Designing a minibinder for ribosomal protein uL22

The site on large ribosomal subunit protein uL22 from Acetivibrio thermocellus posed a mixed chemical problem. A binder had to cover nonpolar side chains and a tyrosine ring while also accommodating arginines and lysine, whose charges are costly to remove from water.

Target sequence: MLTKREKKELGIGKDQGKAILRYARISPRKVRIVLDLIKGKDIDEAYAILRYTPKAASSILFKLLKSAEANATNNNGLNRDNLYVAEAYADQGPTLKRILPRARGSADRIRKRTSHITLVVKERS

Starting binder, 79 residues: GPEEDEDNREVISFILEMLQNVYNFMEAAGKPYTKPQRDLKEALVRRLKEAREKYTSPALKKLIEEALAYIARQEKRLQ

This is the structural model for those sequences.
């Protein structure tokens, strides 16, 4: 049995499908380019846009959109044919800093940005 | 600063990679191009033009101008 908090996070009993991925290994600025493009689109058009997206971002976002779709249809009984991306946003996660092998000084460090990504799909009215 | 400029270069490169994918699909599919293809291409080009106006770094502006020249060449080639 899911807790009240878990039900709220999944949006169970609501007219939506919501999916969240925390600590995604992509920068918020990059992923927001794609999120802004899919925001407001029918889910099939959103999937089509993801096909033009570089692999690392597209694999992440495709899986996340599939999860939001499944939450809308399987958990909340919404009609897939009428779903659109109602919300799409990324929050800044921690930045991971790595030093290259045999590298010295701050100029030889690699920064790995992360994102917390949220997608919400809803039926069009 | 240098770290912000690197982040900005990475964003420009990401947009260009998306545009390259769009042009590759357009070339493979041939004319007529679909409205979603044209709309996506136009949205990405608009993002580059907005970045050109926003960024003050001469190096970033030069990179964006080079990107826009590449776009113009692709548009002419695919006419």
């Amino acid at each position: 049995m899911l807790t009240k908090r878990e039900k709220k996070e999944l949006g169970i009993g609501k007219d939506q499908g919501k999916a969240i991925l925390r600590y995604a290994r992509i920068s918020p600025r990059k992923v927001r380019i794609v999120l802004d493009l899919i925001k407001g689109k029918d889910i099939d058009e959103a999937y089509a846009i993801l096909r033009y997206t570089p692999k690392a971002a597209s694999s992440i976002l495709f899986k996340l959109l599939k999860s939001a779709e499944a939450n809308a249809t399987n958990n909340n009984g919404l009609n897939r044919d009428n779903l659109y991306v109602a919300e799409a946003y990324a929050d800044q996660g921690p930045t991971l800093k790595r030093i290259l092998p045999r590298a010295r000084g701050s100029a030889d460090r690699i920064r790995k940005r992360t994102s917390h990504i949220t997608l919400v799909v809803k039926e069009r009215s | 600063g240098p770290e912000e400029d690197e982040d900005n270069r990475e964003v420009i490169s990401f947009i260009l990679e998306m545009l390259q994918n769009v042009y590759n699909f357009m070339e493979a599919a041939g004319k007529p191009y679909t409205k979603p293809q044209r709309d996506l291409k136009e949205a990405l080009v608009r993002r580059l033009k907005e970045a050109r106006e926003k960024y003050t770094s001469p190096a970033l502006k030069k990179l964006i101008e080079e990107a826009l020249a590449y776009i113009a060449r692709q548009e002419k080639r695919l006419q």

Nothing was measured in a laboratory: every structure and outcome came from computational prediction. Each step made one or more swaps in the parent sequence, meaning the best binder so far, and was compared with it.

1. Isoleucine went in place of Glu17, which rested against target Pro54 from the binder's first helix. The swap was predicted to yield a far looser binder and was dropped. Isoleucine still touched Pro54, so the contacts did not explain the loss.

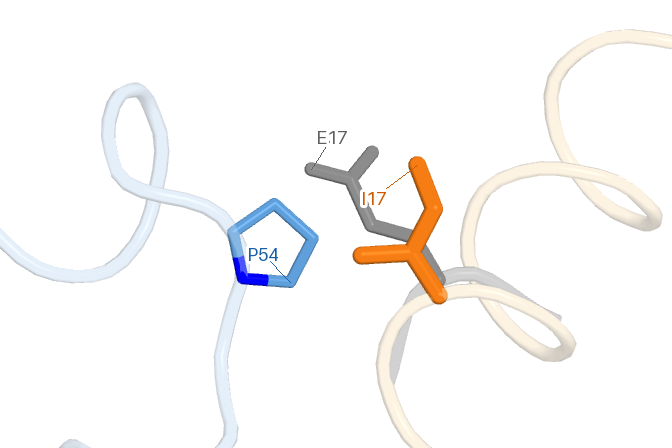
Isoleucine in place of Glu17 beside target Pro54, with the old side chain gray, the new one orange and target residues blue. In every panel, a dashed line is a polar contact in that particular model; the text goes by what most predictions agree on, which may be fewer bonds.

2. Tryptophan went in place of Glu3, which lay against target Arg111 early in the first helix and made a backbone hydrogen bond to it. The modelled grip neither tightened nor loosened, and the parent sequence stood. Tryptophan touched target Arg109 and Arg111 without the hydrogen bond, perhaps an even trade.

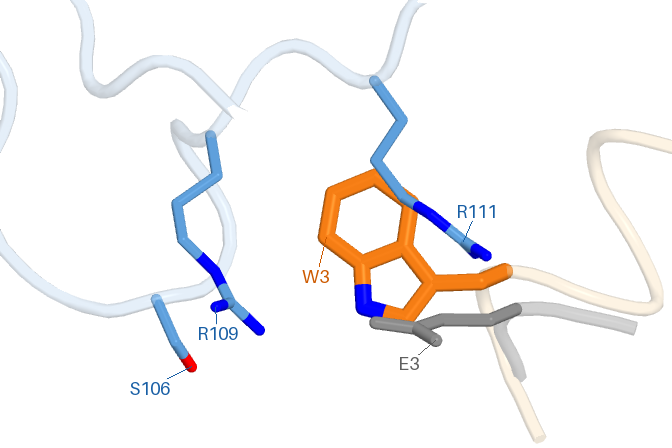
Tryptophan in place of Glu3, with target Ser106, Arg109 and Arg111.

3. Tyrosine went in place of Gln37, a second-helix residue that only grazed target Tyr52. Predicted binding showed a loss, so glutamine stayed. The new ring met Tyr52 and hydrogen-bonded to it, while binder Val11 lost contact with target Arg29. The local gain may have disturbed the fit elsewhere.

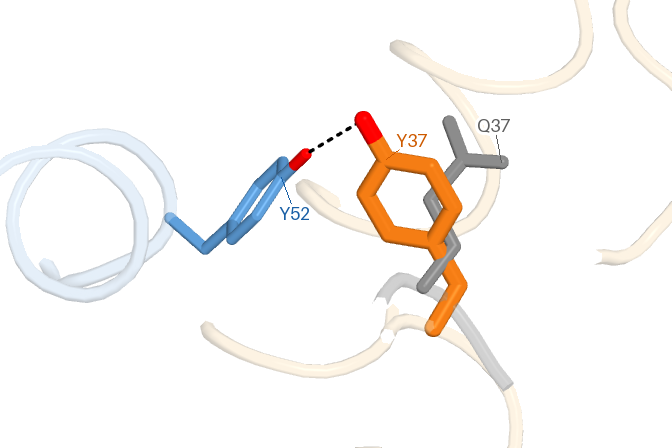
Tyrosine in place of Gln37, with target Tyr52.

4. Aspartate went in place of Glu10, which formed a salt bridge from the first helix to target Lys30. The model suggested slightly higher affinity, and the swap entered the parent sequence. Aspartate kept the bridge and also nestled against Lys30, possibly because its shorter side chain drew the lysine closer.

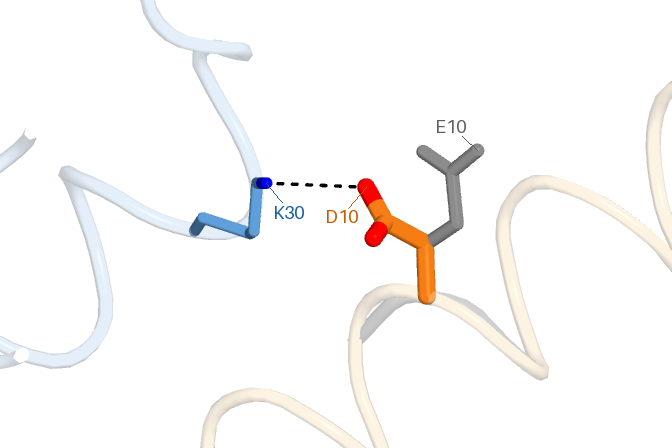
Aspartate in place of Glu10, with target Lys30.

5. Isoleucine went in place of Phe14, and methionine in place of Glu17. From the first helix, the phenylalanine had touched target Lys30, Ile33, Val34, Pro54 and Ala57, and the glutamate Pro54. The pair yielded a looser binder in the prediction and was discarded. Methionine kept Pro54, but isoleucine missed Val34 and Ala57, and binder Asp10 lost its salt bridge. Removing the ring was a plausible cause, though this step could not separate the swaps.

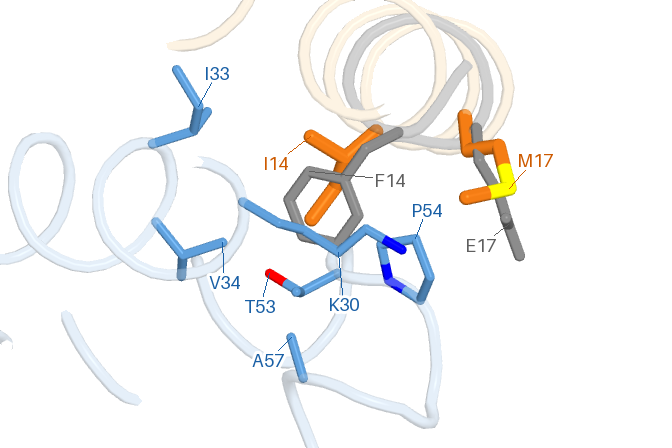
Isoleucine in place of Phe14 and methionine in place of Glu17, with target Lys30, Ile33, Val34, Pro54 and Ala57.

6. Methionine went in place of Val22, which touched target Tyr52 from the first helix, and phenylalanine in place of Ala43, which brushed target Leu37 from the second. The computed grip was about unchanged, and neither was kept. Methionine still met Tyr52 and phenylalanine reached target Asp36 and Leu37, but binder Arg47 lost its salt bridge to Asp36. Gains and losses may have cancelled.

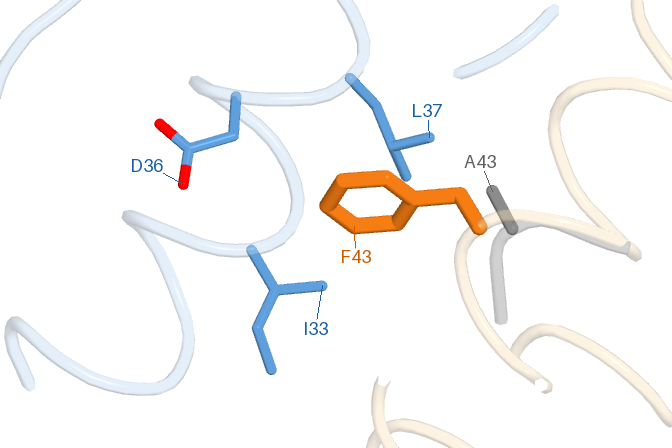
Phenylalanine in place of Ala43, with target Ile33, Asp36 and Leu37.

7. In the first helix, arginine went in place of Leu16, which had no lasting target contact, and alanine in place of Phe25, which leaned on target Tyr52. Predicted binding showed a slight gain, and both joined the parent sequence. Arginine found no steady partner, while alanine still touched Tyr52. The large ring seemed dispensable, but neither swap could be credited alone.

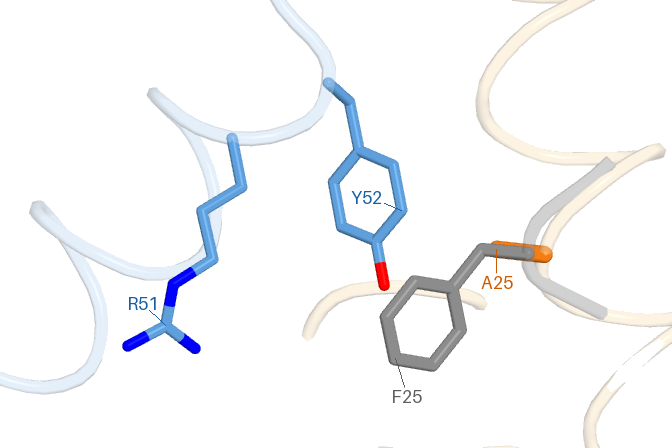
Alanine in place of Phe25, with target Arg51 and Tyr52.

8. Glutamate went in place of Asp7, a first-helix residue salt-bridged to target Arg113. The model left affinity about where it was, and aspartate stayed. The longer acid bridged target Arg29 as well, but binder Phe14 lost contact with target Ile33, which may have offset the benefit.

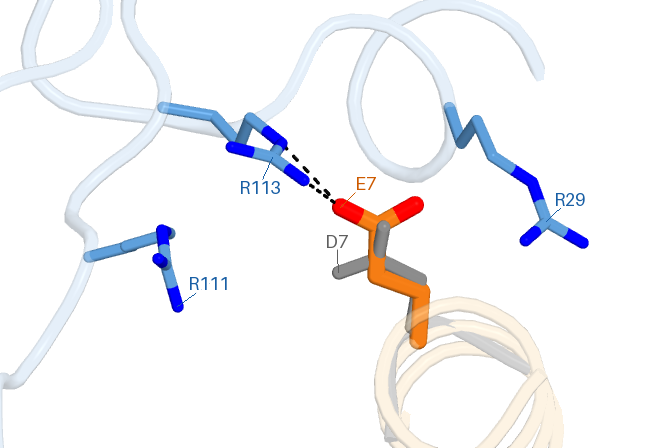
Glutamate in place of Asp7, with target Arg29, Arg111 and Arg113.

9. Phenylalanine went in place of Met18, which sat against target Val34, Thr53 and Pro54 from the first helix. This yielded a binder predicted to match the parent sequence, and it was not adopted. The ring gave up Val34 and reached target Leu37 and Tyr52, apparently exchanging one nonpolar fit for a comparable one.

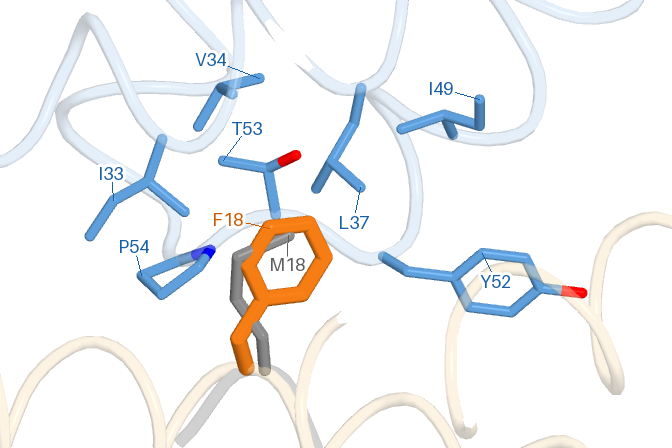
Phenylalanine in place of Met18, with target Val34, Leu37, Tyr52, Thr53 and Pro54.

10. Histidine went in place of Lys35, a second-helix residue in marginal contact with target Glu45. The modelled grip probably loosened, and lysine was retained. Histidine also only skimmed Glu45. Being mostly neutral, it may have forfeited a charge attraction that needed no close contact.

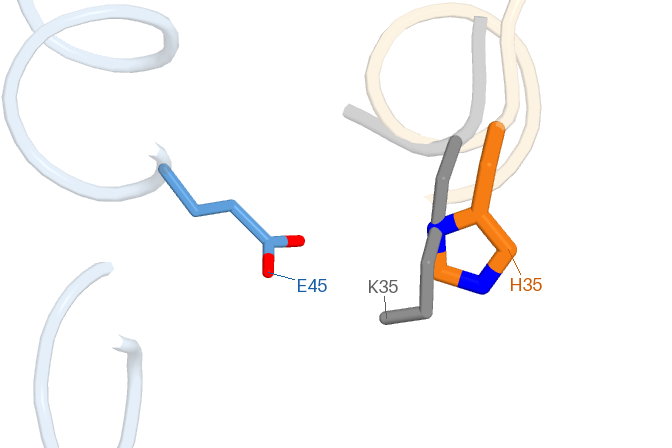
Histidine in place of Lys35, with target Glu45.

11. Arginine went in place of Asn21, a first-helix residue that touched target Tyr52 and hydrogen-bonded to its backbone. Predicted binding was on a par with the parent sequence, which stood. Arginine lost the hydrogen bond but lay along target Tyr52 and Thr53, perhaps compensating with broader contact.

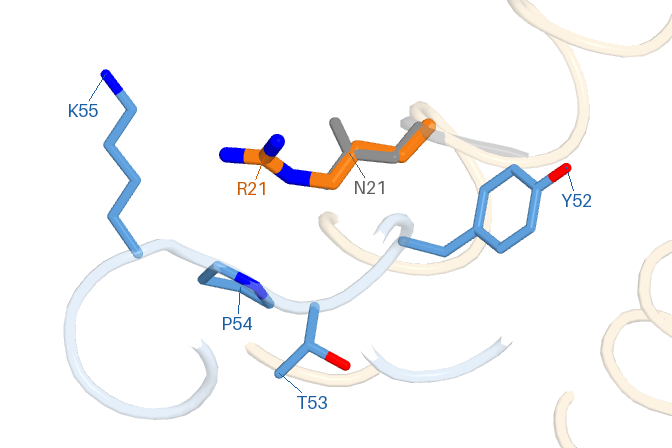
Arginine in place of Asn21, with target Tyr52, Thr53, Pro54 and Lys55.

12. Isoleucine alone went in place of Phe14, whose ring spanned target Lys30, Ile33, Val34, Pro54 and Ala57. The model suggested lower affinity, and phenylalanine stayed. As in step 5, contact with Val34 and Ala57 vanished, along with the salt bridge from binder Asp10. The smaller, branched side chain probably could not fill the same space.

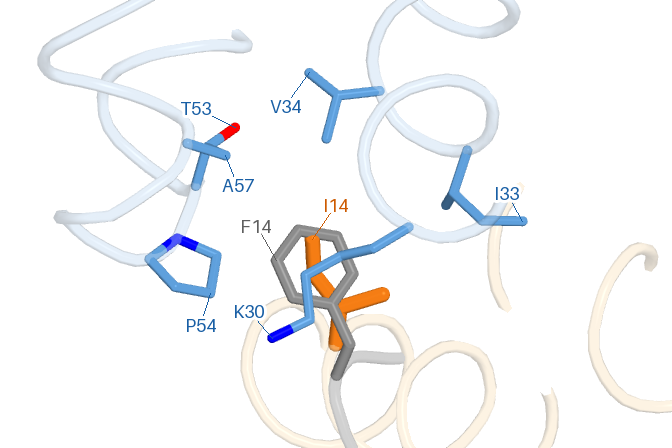
Isoleucine in place of Phe14, with target Lys30, Ile33, Val34, Pro54 and Ala57.

13. Glutamate went in place of Lys35, at the edge of contact with target Glu45. The swap yielded a far looser binder in the prediction and was rejected. It set a negative charge near Glu45, and binder Asp10 lost its hold on target Lys30. Repulsion was the likely cause, consistent with lysine faring best here, histidine probably less well and glutamate worst.

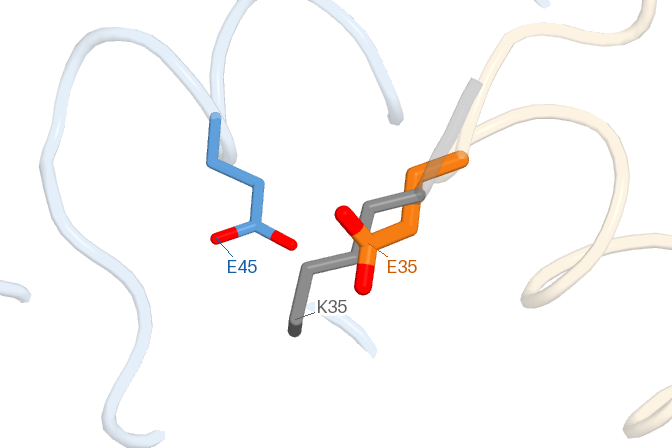
Glutamate in place of Lys35, with target Glu45.

14. Phenylalanine went in place of both Met18, which touched target Val34, Thr53 and Pro54, and Tyr70, a third-helix residue without a regular target partner. The computed grip neither tightened nor loosened, and both swaps were set aside. Binder Phe18 repeated its exchange from step 9 and Phe70 made no lasting contact, suggesting that the tyrosine hydroxyl mattered little.

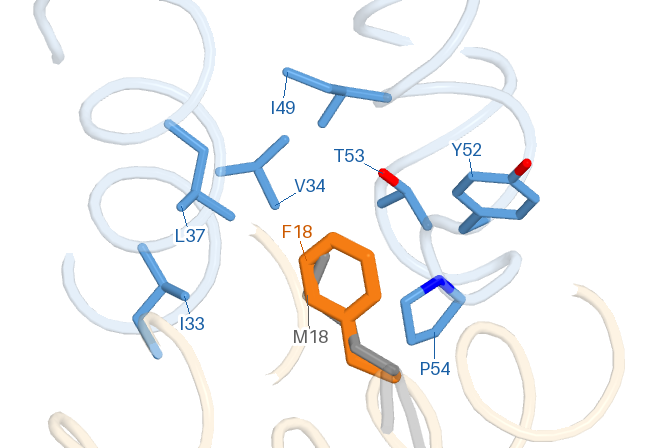
Phenylalanine in place of Met18, with target Val34, Leu37, Tyr52, Thr53 and Pro54.

15. Leucine went in place of Ala25, which touched target Tyr52. Predicted binding showed a large loss, so alanine remained. Leucine met Tyr52 too, but binder Asn21 lost its contact and hydrogen bond there, and binder Glu17 left target Pro54. Since phenylalanine had been accommodated here earlier, leucine's branched shape seemed a likelier cause than size alone.

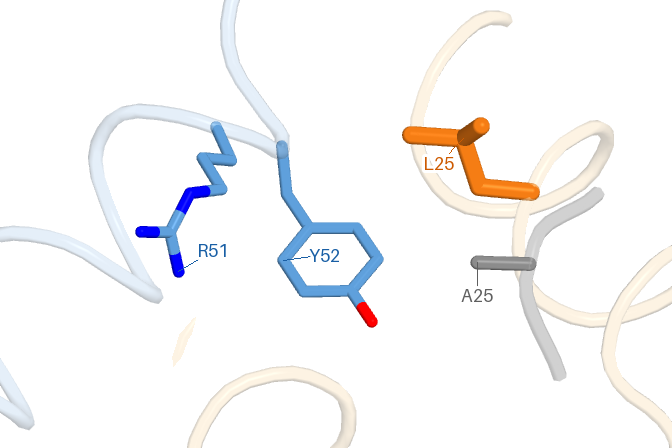
Leucine in place of Ala25, with target Arg51 and Tyr52.

16. Phenylalanine went in place of Val11, which touched target Arg29 and Ile33 from the first helix, and serine in place of Ala67, a third-helix residue with no persistent target contact. The model put affinity far lower, and both were dropped. Their own contacts were unchanged, but binder Asp10 no longer packed against target Lys30, nor binder Met18 against target Thr53. Crowding by the ring or a fold weakened by serine could have been responsible.

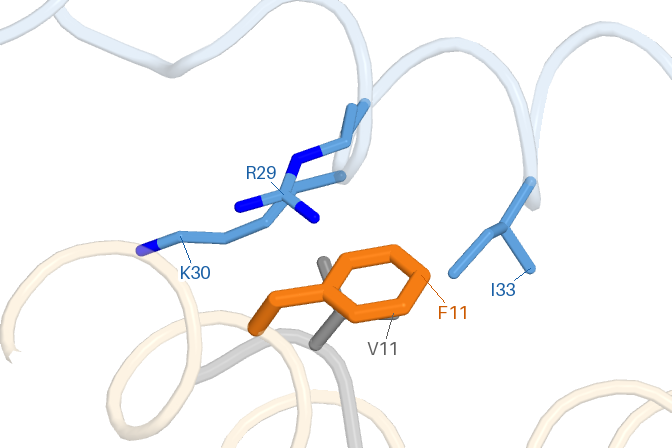
Phenylalanine in place of Val11, with target Arg29, Lys30 and Ile33.

17. Phenylalanine went in place of Val22, which rested on target Tyr52. The swap was predicted to yield a tighter binder and was kept. The ring maintained that contact, and binder Met26 now reached Tyr52 too. An aromatic face probably enclosed the tyrosine better than valine had. Methionine had brought no gain here, though it was tried only alongside another swap.

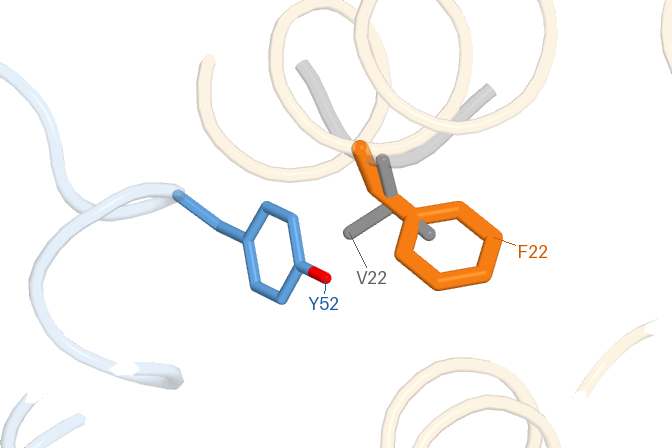
Phenylalanine in place of Val22, with target Tyr52.

The best design overall came from step 17 and carried aspartate in place of Glu10, arginine in place of Leu16, phenylalanine in place of Val22 and alanine in place of Phe25. It was predicted to bind far better than the start, with a confidently modelled interface.

Final binder: GPEEDEDNRDVISFIREMLQNFYNAMEAAGKPYTKPQRDLKEALVRRLKEAREKYTSPALKKLIEEALAYIARQEKRLQ

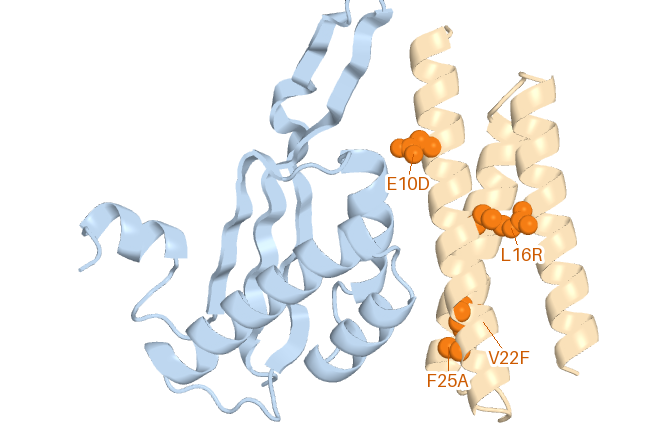
The whole final complex, with the target pale blue, the binder pale orange and side chains that differ from the start as orange spheres.

The predictions favored a first helix running from acidic to largely nonpolar contacts. Binder Glu3, Asp7 and Asp10 paired with target Arg111, Arg113 and Lys30, respectively, with the shorter acid slightly preferred at position 10. Binder Phe14 and Met18 covered the patch around target Val34 and Pro54, while Asn21, an aromatic Phe22, a small Ala25 and Met26 surrounded target Tyr52. From the second helix, binder Leu40 added nonpolar contact, Arg47 paired with target Asp36, and a positive Lys35 suited nearby target Glu45.

Binder positions 3, 7, 18 and 21 tolerated the alternatives tried. The predictions disfavored an acid at 35, isoleucine at 14 or 17, leucine at 25, tyrosine at 37, and phenylalanine at 11 combined with serine at 67. They favored added contact that left the existing interface intact.